Interviewer: The target is a YokE-like PH domain-containing protein from Bacilli.

Target sequence: MLISKSMINHFTRSFSDEDTVICYADSQTLSGASNKAILIMNHSTLHILFFNVTLSKVIQQVELSFTDFHDETFSNNPFALSSTWSFYIGKSKWRFRIMKKILTLGDMQKEFIIRIQEKIR

Starting minibinder sequence: GIENLTEDELEQYIKDAISLAFQIEQARRMGILEVFVKENRFHIKRLIAVIEVYGVNSRTARAYRILKEALEKFQ

Predicted structure:
Amino acid sequence: MLISKSMINHFTRSFSDEDTVICYADSQTLSGASNKAILIMNHSTLHILFFNVTLSKVIQQVELSFTDFHDETFSNNPFALSSTWSFYIGKSKWRFRIMKKILTLGDMQKEFIIRIQEKIR
Amino acid sequence: GIENLTEDELEQYIKDAISLAFQIEQARRMGILEVFVKENRFHIKRLIAVIEVYGVNSRTARAYRILKEALEKFQ
């Protein structure tokens, strides 16, 4: 399965698109069901869809409120292809590696990263 | 240089190399490989160098081959 706008739209059709940004990410969170995820963010919440290895099926869905985030950080090394977004909810660390550009997704990764940077500022 | 990467920095570069190799395969299937390689030449060269300095292993072998073959094709 290829990462594409069509694939993402198929799995995210039910989410509101008002002020919503969506990206693909690798989850580095031990509590997540898999390392392949779609992130969906609005002003107050982060929705996470965890996928099987072939990106054909959502195997877990999580909703997190930004009011529960603490120790939130965003790492942006200009020489790396990816950025790292981390935060805690209680004692659980959530960590995502977000490619700055994915060929088939246009500006989706960039727009998501901008939204993270605006949120943390 | 890349000779003094921390463990976390190296891990990120290795994951980036695997991700970029995947995107190279996707670009090949879409018929846009040449444009993709030219746009990412700096990153491809850098990731190859990182893998060579720290050693090719079972985790990186496939990504290393894909990156090298793509770069050689469009030198």
């Amino acid at each position: 399965m290829l990462i594409s706008k069509s694939m993402i739209n198929h799995f995210t059709r039910s989410f509101s698109d008002e002020d919503t940004v969506i990206c693909y990410a690798d989850s580095q969170t031990l509590s997540g069901a898999s390392n392949k995820a779609i992130l969906i963010m609005n002003h107050s919440t982060l929705h996470i869809l965890f996928f099987n290895v072939t990106l054909s099926k959502v195997i877990q869905q999580v909703e997190l409120s930004f009011t529960d985030f603490h120790d939130e950080t965003f790492s942006n090394n200009p020489f790396a292809l990816s950025s790292t977004w981390s935060f805690y909810i209680g004692k659980s660390k959530w960590r995502f590696r977000i490619m700055k550009k994915i060929l088939t997704l246009g500006d989706m990764q960039k727009e998501f990263i901008i939204r993270i940077q605006e949120k943390i500022r | 240089g890349i000779e003094n990467l921390t463990e976390d920095e190296l891990e990120q570069y290795i994951k980036d190399a695997i991700s970029l190799a995947f995107q190279i395969e996707q670009a090949r299937r879409m018929g846009i490989l040449e444009v993709f390689v030219k746009e990412n030449r700096f990153h491809i060269k850098r990731l190859i160098a990182v893998i060579e300095v720290y050693g090719v292993n079972s985790r990186t072998a496939r990504a290393y081959r894909i990156l090298k073959e793509a770069l050689e094709k469009f030198q």

Designer: Every structure and change in binding discussed here is predicted, not measured.

Interviewer: Is binding to the target preserved in the binder's Q23->S mutant?

Designer: No, predicted binding is greatly reduced. Q23, on the binder's first helix, hydrogen-bonds to the backbone of target K101 and L103. With serine there, the binder cannot be placed reliably. Serine is polar too, but probably too short to reach that loop. The starting design remains the current lead.

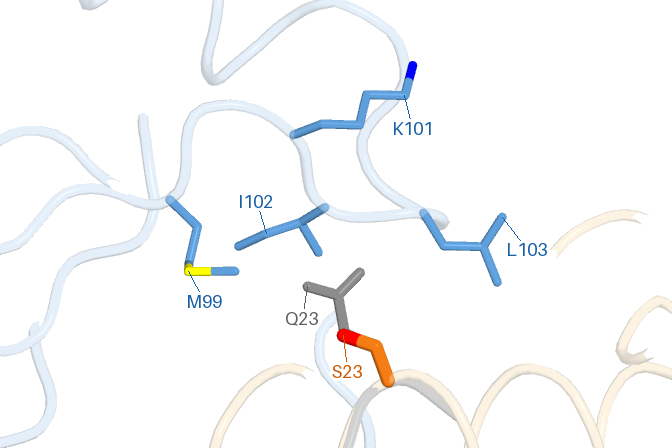
Q23->S overlaid on the earlier design's pose, with the old side chain gray, the new one orange, and target M99, K101, I102 and L103 blue. Here and below, any dashes link polar atoms that lie close in one sampled model; the text counts only contacts that most of the models share.

Interviewer: Does Q26->L bring about stronger binding than the current lead has?

Designer: No, predicted binding is about the same. Q26, on helix 1, rests against target L2. Leucine keeps that contact and adds target L103, while the backbone of binder K15 gains a hydrogen bond to target R97. These additions bring no clear advantage, so Q26 stays.

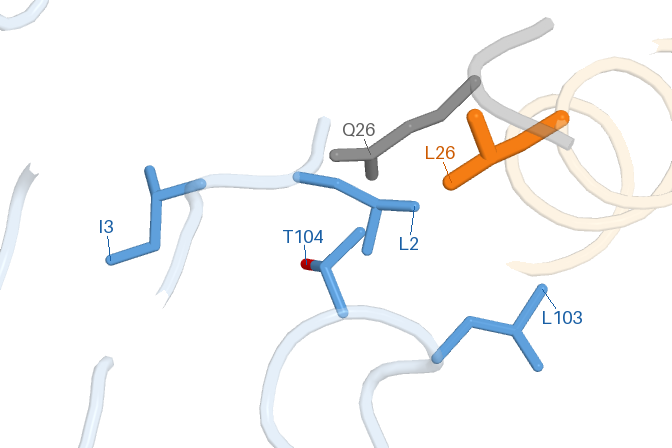
Q26->L beside target L2, I3, L103 and T104.

Interviewer: Does L47->T make this binder stickier to the target?

Designer: No, it is predicted to be far less sticky. L47, on helix 2, only grazes target L81, yet the threonine mutant has no dependable bound arrangement. So slight a contact doesn't explain the loss. Perhaps leucine supports the binder's own fold, which a smaller, polar, beta-branched residue could unsettle. L47 is retained.

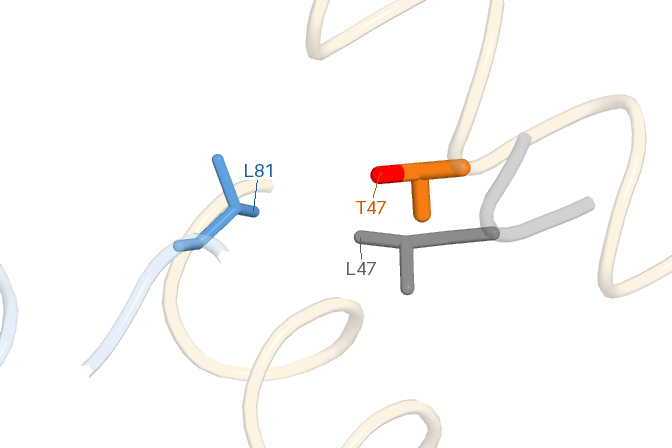
L47->T with target L81.

Interviewer: If F42->I went into the binder, would the complex be more or less stable?

Designer: Less stable, by prediction. F42, on helix 2, lies against target F79, pairing two aromatic rings. With isoleucine, the binder's placement becomes uncertain, so there are no trustworthy new contacts to compare. The branched side chain may fit this spot poorly. The current lead keeps F42.

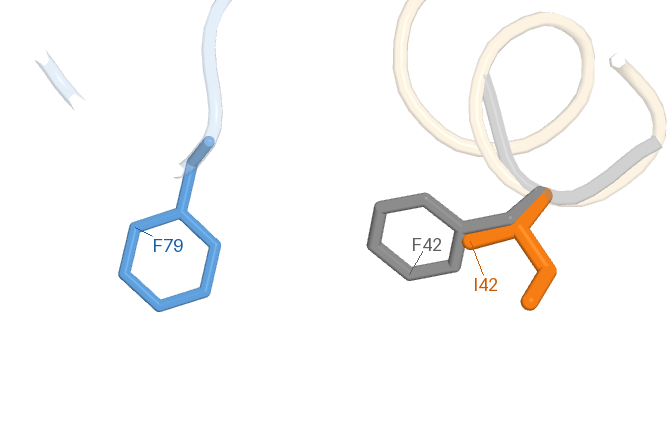
F42->I with target F79.

Interviewer: Should I worry about what K15->G does to binding?

Designer: No, it is expected to enhance binding greatly. K15, on helix 1, presses against target R97, putting two positive charges close together. Glycine instead hydrogen-bonds to R97 through its backbone, and binder D8 gains contact with target R95. Removing lysine probably relieves crowding and repulsion. The hydrogen bond alone is an unlikely explanation, since it also appears with Q26->L. This mutant becomes the current lead.

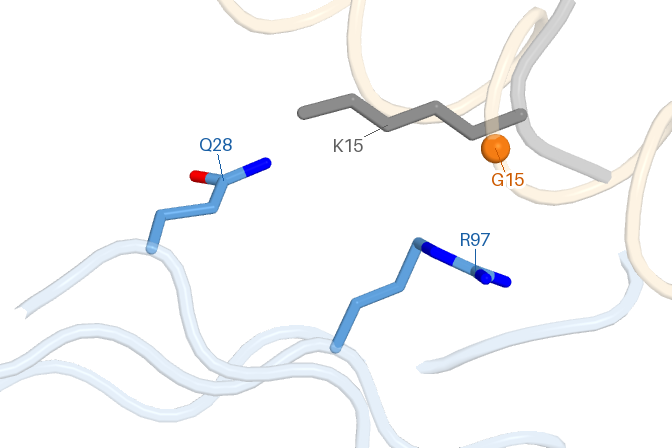
K15->G near target Q28 and R97.

Interviewer: Can F22->E be regarded as beneficial for engaging the target?

Designer: Yes, the predictions show a benefit. F22, on helix 1, has no consistent contact with the target, whereas glutamate brushes target L2 and K36. A negative charge near that lysine may help, as may removing an unused hydrophobic ring, though such faint contacts leave the cause open. E22 joins G15 in the current lead.

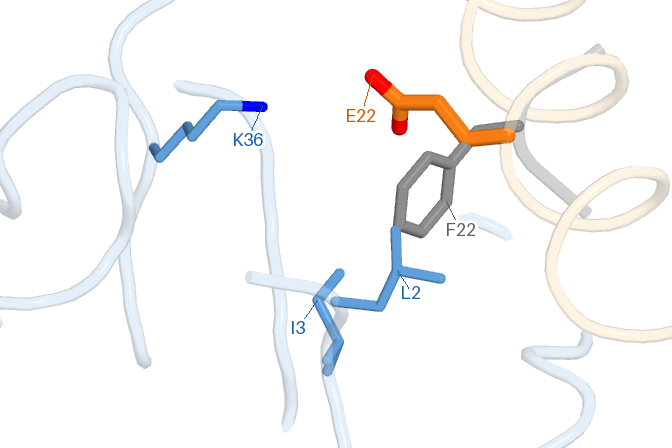
F22->E near target L2, I3 and K36.

Interviewer: Is binding preserved with H43->Y?

Designer: Yes, predicted binding is essentially preserved. H43, on helix 2, sits against target L81. The larger tyrosine ring spreads across target F79, A80 and L81, but covering more of this loop apparently adds little. H43 stays.

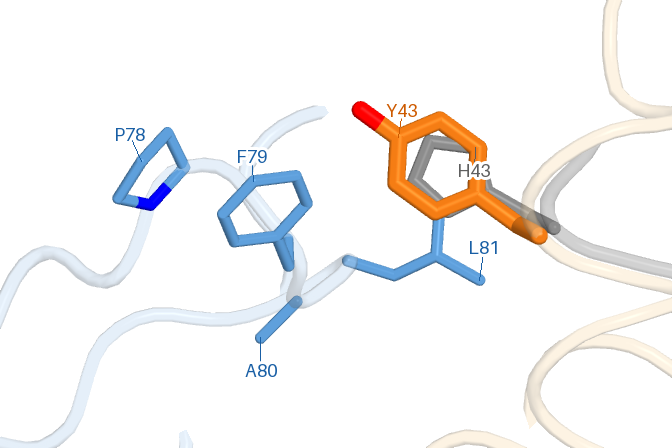
H43->Y beside target P78, F79, A80 and L81.

Interviewer: Does E11->D give stronger binding than the current lead?

Designer: No, computed binding roughly matches it. E11, on helix 1, skims target Q28 and G32. Aspartate keeps the charge on a shorter arm and skims target Q28 and R95, while binder R29 picks up target L2. Both acids seem too peripheral to matter much, and E11 remains.

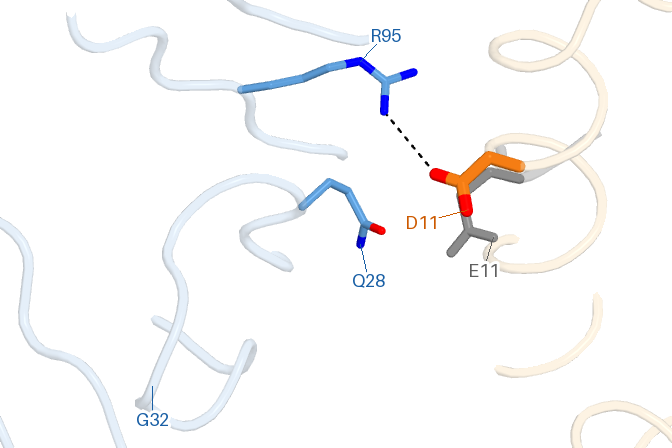
E11->D near target Q28, G32 and R95.

Interviewer: Does F42->S make the binder stickier?

Designer: No, it is modelled as about equally sticky. Serine gives up the ring's contact with target F79 and makes no lasting replacement. That aromatic pairing therefore looks dispensable here, and its loss alone is a poor explanation for F42->I. Isoleucine's shape may be the trouble, or the current lead, now carrying G15 and E22, may be more forgiving. F42 is kept.

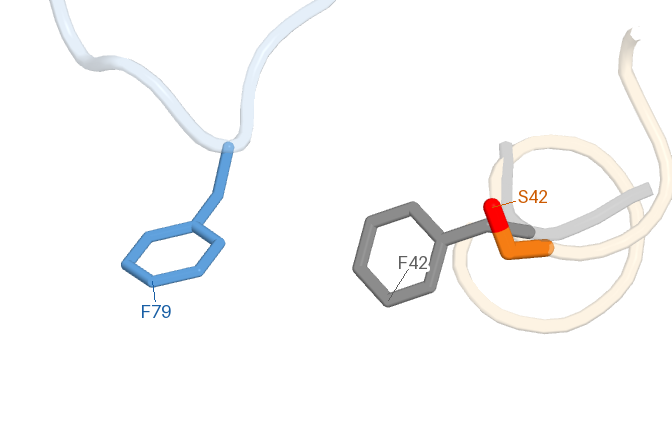
F42->S with target F79.

Interviewer: With R46->L, would the complex be more or less stable?

Designer: About equally stable in the predictions. In the current lead, R46 on helix 2 has only a glancing contact with target F79, and so does leucine. Binder H43 gains a hydrogen bond to the backbone of F79, without evident benefit. The positive charge seems unnecessary, but the mutation is not carried forward.

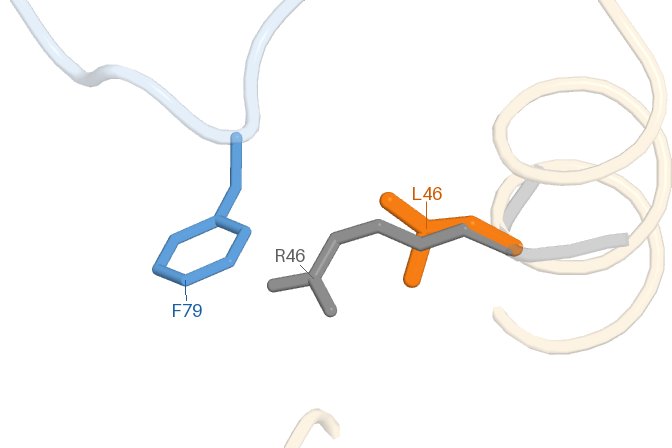
R46->L with target F79.

Interviewer: Is Y13->F any cause for concern about binding?

Designer: No, it is predicted to leave binding alone. Y13, on helix 1, hydrogen-bonds to target N77 and leans on target A80. Phenylalanine lacks the hydroxyl and loses the bond but still meets A80, and binder R29 gains contact with target L2. The hydroxyl appears to contribute little, perhaps because water can satisfy N77 just as well. Y13 stays.

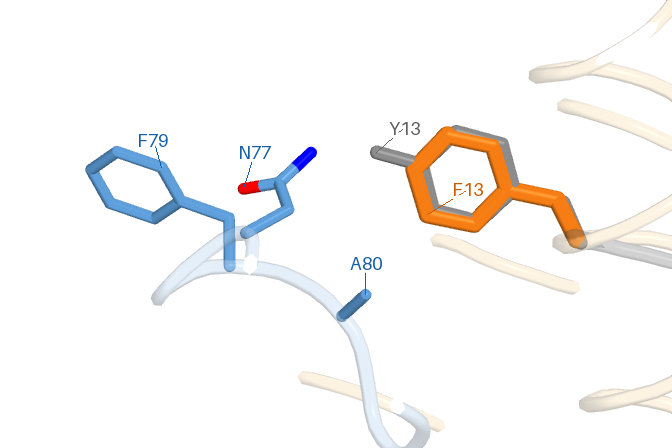
Y13->F beside target N77, F79 and A80.

Interviewer: Would you call G15->L beneficial for engaging the target?

Designer: No, it is predicted to be detrimental. Glycine's backbone hydrogen bond to target R97 gives way to leucine lying against that arginine. Binder R46 also settles onto target F79, which doesn't make up the difference. Leucine is uncharged, so repulsion is unlikely to be the whole story at this position. Both it and lysine probably obstruct a close approach to R97. The current lead keeps G15.

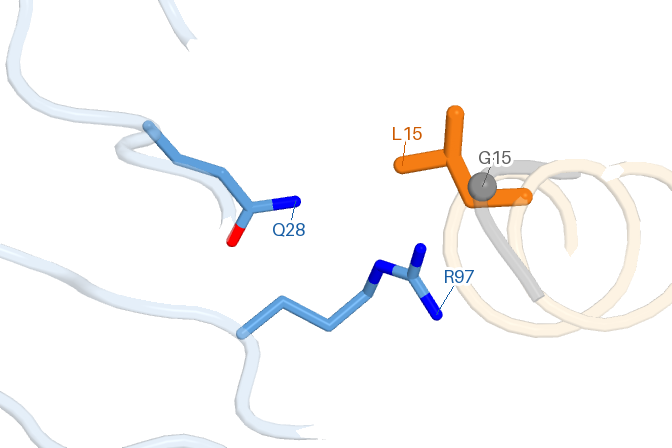
G15->L near target Q28 and R97.

Interviewer: Does the D16->W mutant preserve binding?

Designer: No, predicted binding falls sharply. D16, on helix 1, forms a salt bridge with target R97, hydrogen-bonds to target S82 and the backbone of L81, and nestles against L81 too. With tryptophan, no reliable complex emerges. A bulky, neutral ring cannot reproduce the bonding of a small carboxylate and probably doesn't fit its space. D16 is retained.

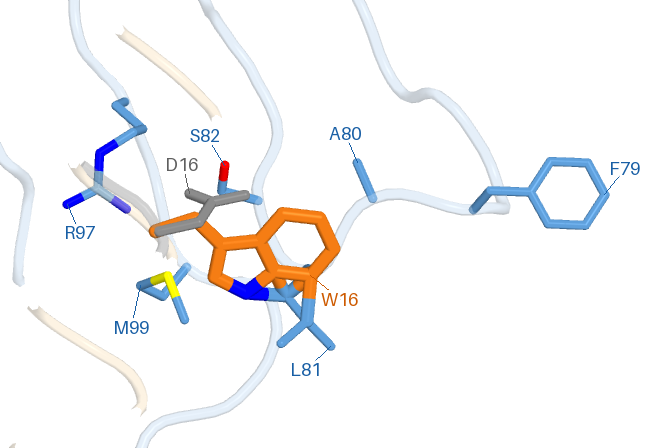
D16->W among target F79, A80, L81, S82, R97 and M99.

Interviewer: Does S19->V strengthen binding relative to the current lead?

Designer: No, modelled binding is far weaker. S19, on helix 1, hydrogen-bonds to target R97 and touches target M99. Valine keeps the M99 contact but has no hydroxyl for R97. Binder Q23 also loses its bond to the backbone of target K101, suggesting that the disturbance extends a turn along the helix. S19 stays.

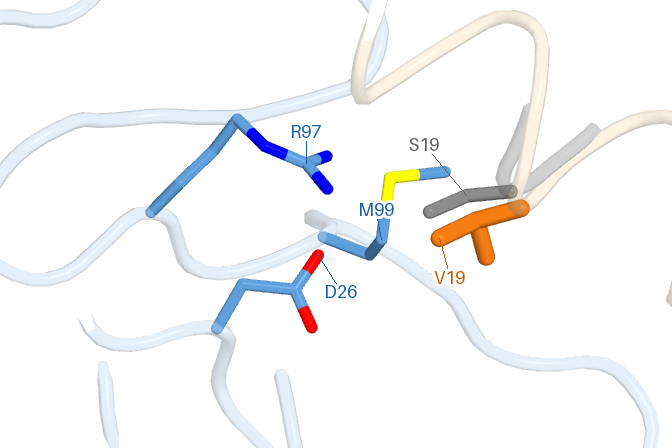
S19->V beside target D26, R97 and M99.

Interviewer: Is the binder any stickier with H43->N?

Designer: No, it is predicted to be about as sticky as before. Asparagine maintains histidine's contact with target L81. Elsewhere, binder Q12 meets target A80, and binder R46 hydrogen-bonds to the backbone of target F79, with no net gain. Position 43 apparently doesn't need a ring. The current lead is unchanged.

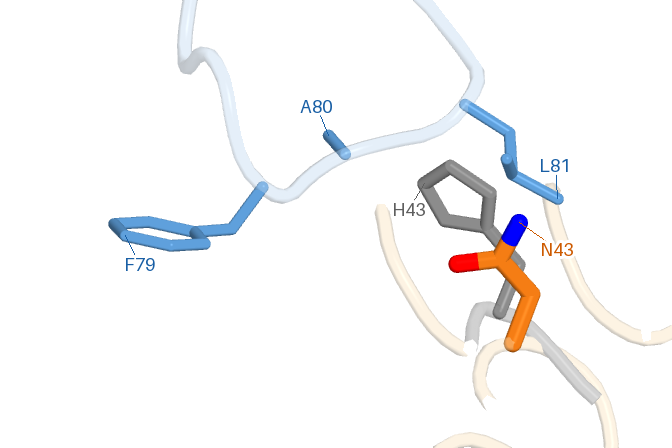
H43->N beside target F79, A80 and L81.

Interviewer: If Q12->M went in, would the complex gain or lose stability?

Designer: It is expected to lose stability. Q12, on helix 1, hydrogen-bonds to both the backbone and side chain of target S82 and rests on target T84. Methionine contacts target A80 instead, while binder Y13 loses its own contact there. Methionine is similar in size to glutamine, so the missing amide is the likely problem. Q12 remains.

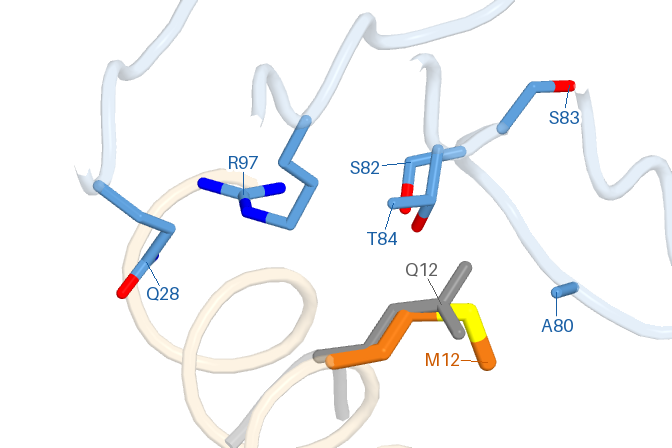
Q12->M among target Q28, A80, S82, S83, T84 and R97.

Interviewer: Should I be worried about binding with H43->S?

Designer: No, predicted binding hardly moves. Even little serine keeps histidine's contact with target L81. Since tyrosine and asparagine also fare about as well, this position seems tolerant of quite different sizes. The current lead keeps H43.

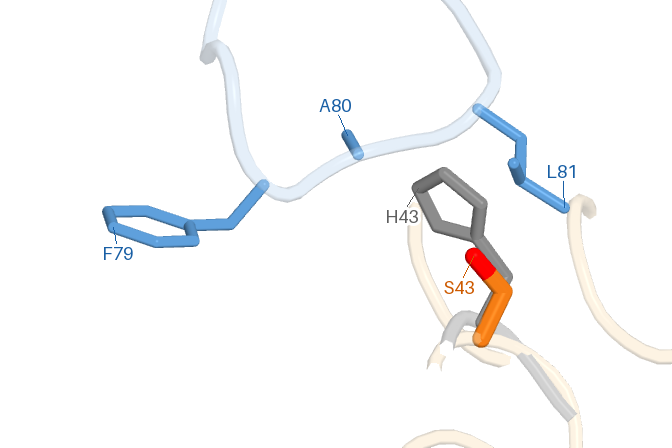
H43->S beside target F79, A80 and L81.

Interviewer: Can E11->H be counted as beneficial for target engagement?

Designer: No, it is inconsequential in the predictions. Where glutamate only brushes target Q28 and G32, histidine lies against Q28 and hydrogen-bonds to it. A bond at the edge of an interface may do little more than replace one with water, which would fit this position's indifference to aspartate as well. E11 stays.

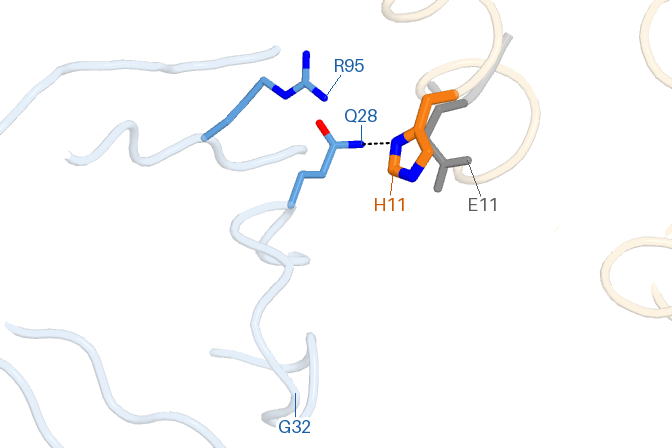
E11->H near target Q28, G32 and R95.

Interviewer: Which design comes out best overall?

Designer: The one carrying K15->G + F22->E. Its predicted binding is far better than the starting design's, and its interface is modelled with confidence.

Its sequence is: GIENLTEDELEQYIGDAISLAEQIEQARRMGILEVFVKENRFHIKRLIAVIEVYGVNSRTARAYRILKEALEKFQ

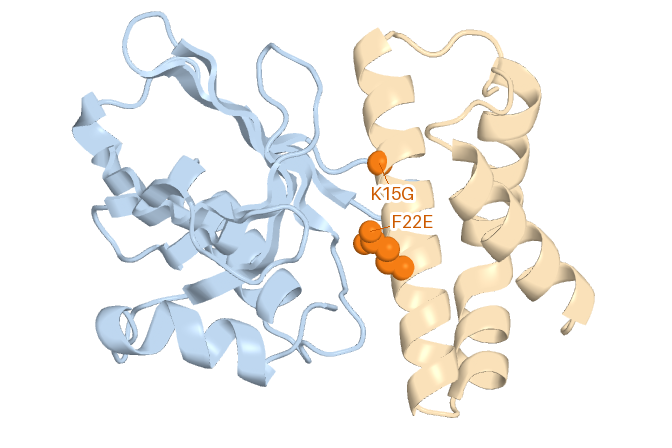
The whole final complex, with the target pale blue, the binder pale orange, and the changed residues G15 and E22 as orange spheres.

Interviewer: What does this target want from a binder?

Designer: The predictions favor a precise row of polar side chains on helix 1. Binder Q12 offers an amide to target S82, D16 a compact carboxylate to target L81, S82 and R97, and S19 a small hydroxyl to that same R97. Binder Q23 supplies an amide long enough to reach the backbone of target K101 and L103. Glycine is preferred at binder position 15, probably to leave room for R97, and glutamate beats phenylalanine at 22, near target K36.

Hydrophobic contacts flank that row. Binder L20 meets target L81, and binder M30, I32 and F36 gather around target L103, though no mutant tests their importance. The predictions also favor leucine over threonine at binder position 47, possibly for the sake of the fold.

They argue against bulk at binder position 15, hydrophobic replacements at 12, 16 or 19, a short side chain at 23, and isoleucine at 42, although serine is tolerated there. Binder positions 11, 13, 26, 43 and 46 accept the mutations tried without improving. Predicted binding seems to depend more on keeping the central polar contacts intact and uncrowded than on adding contacts around them.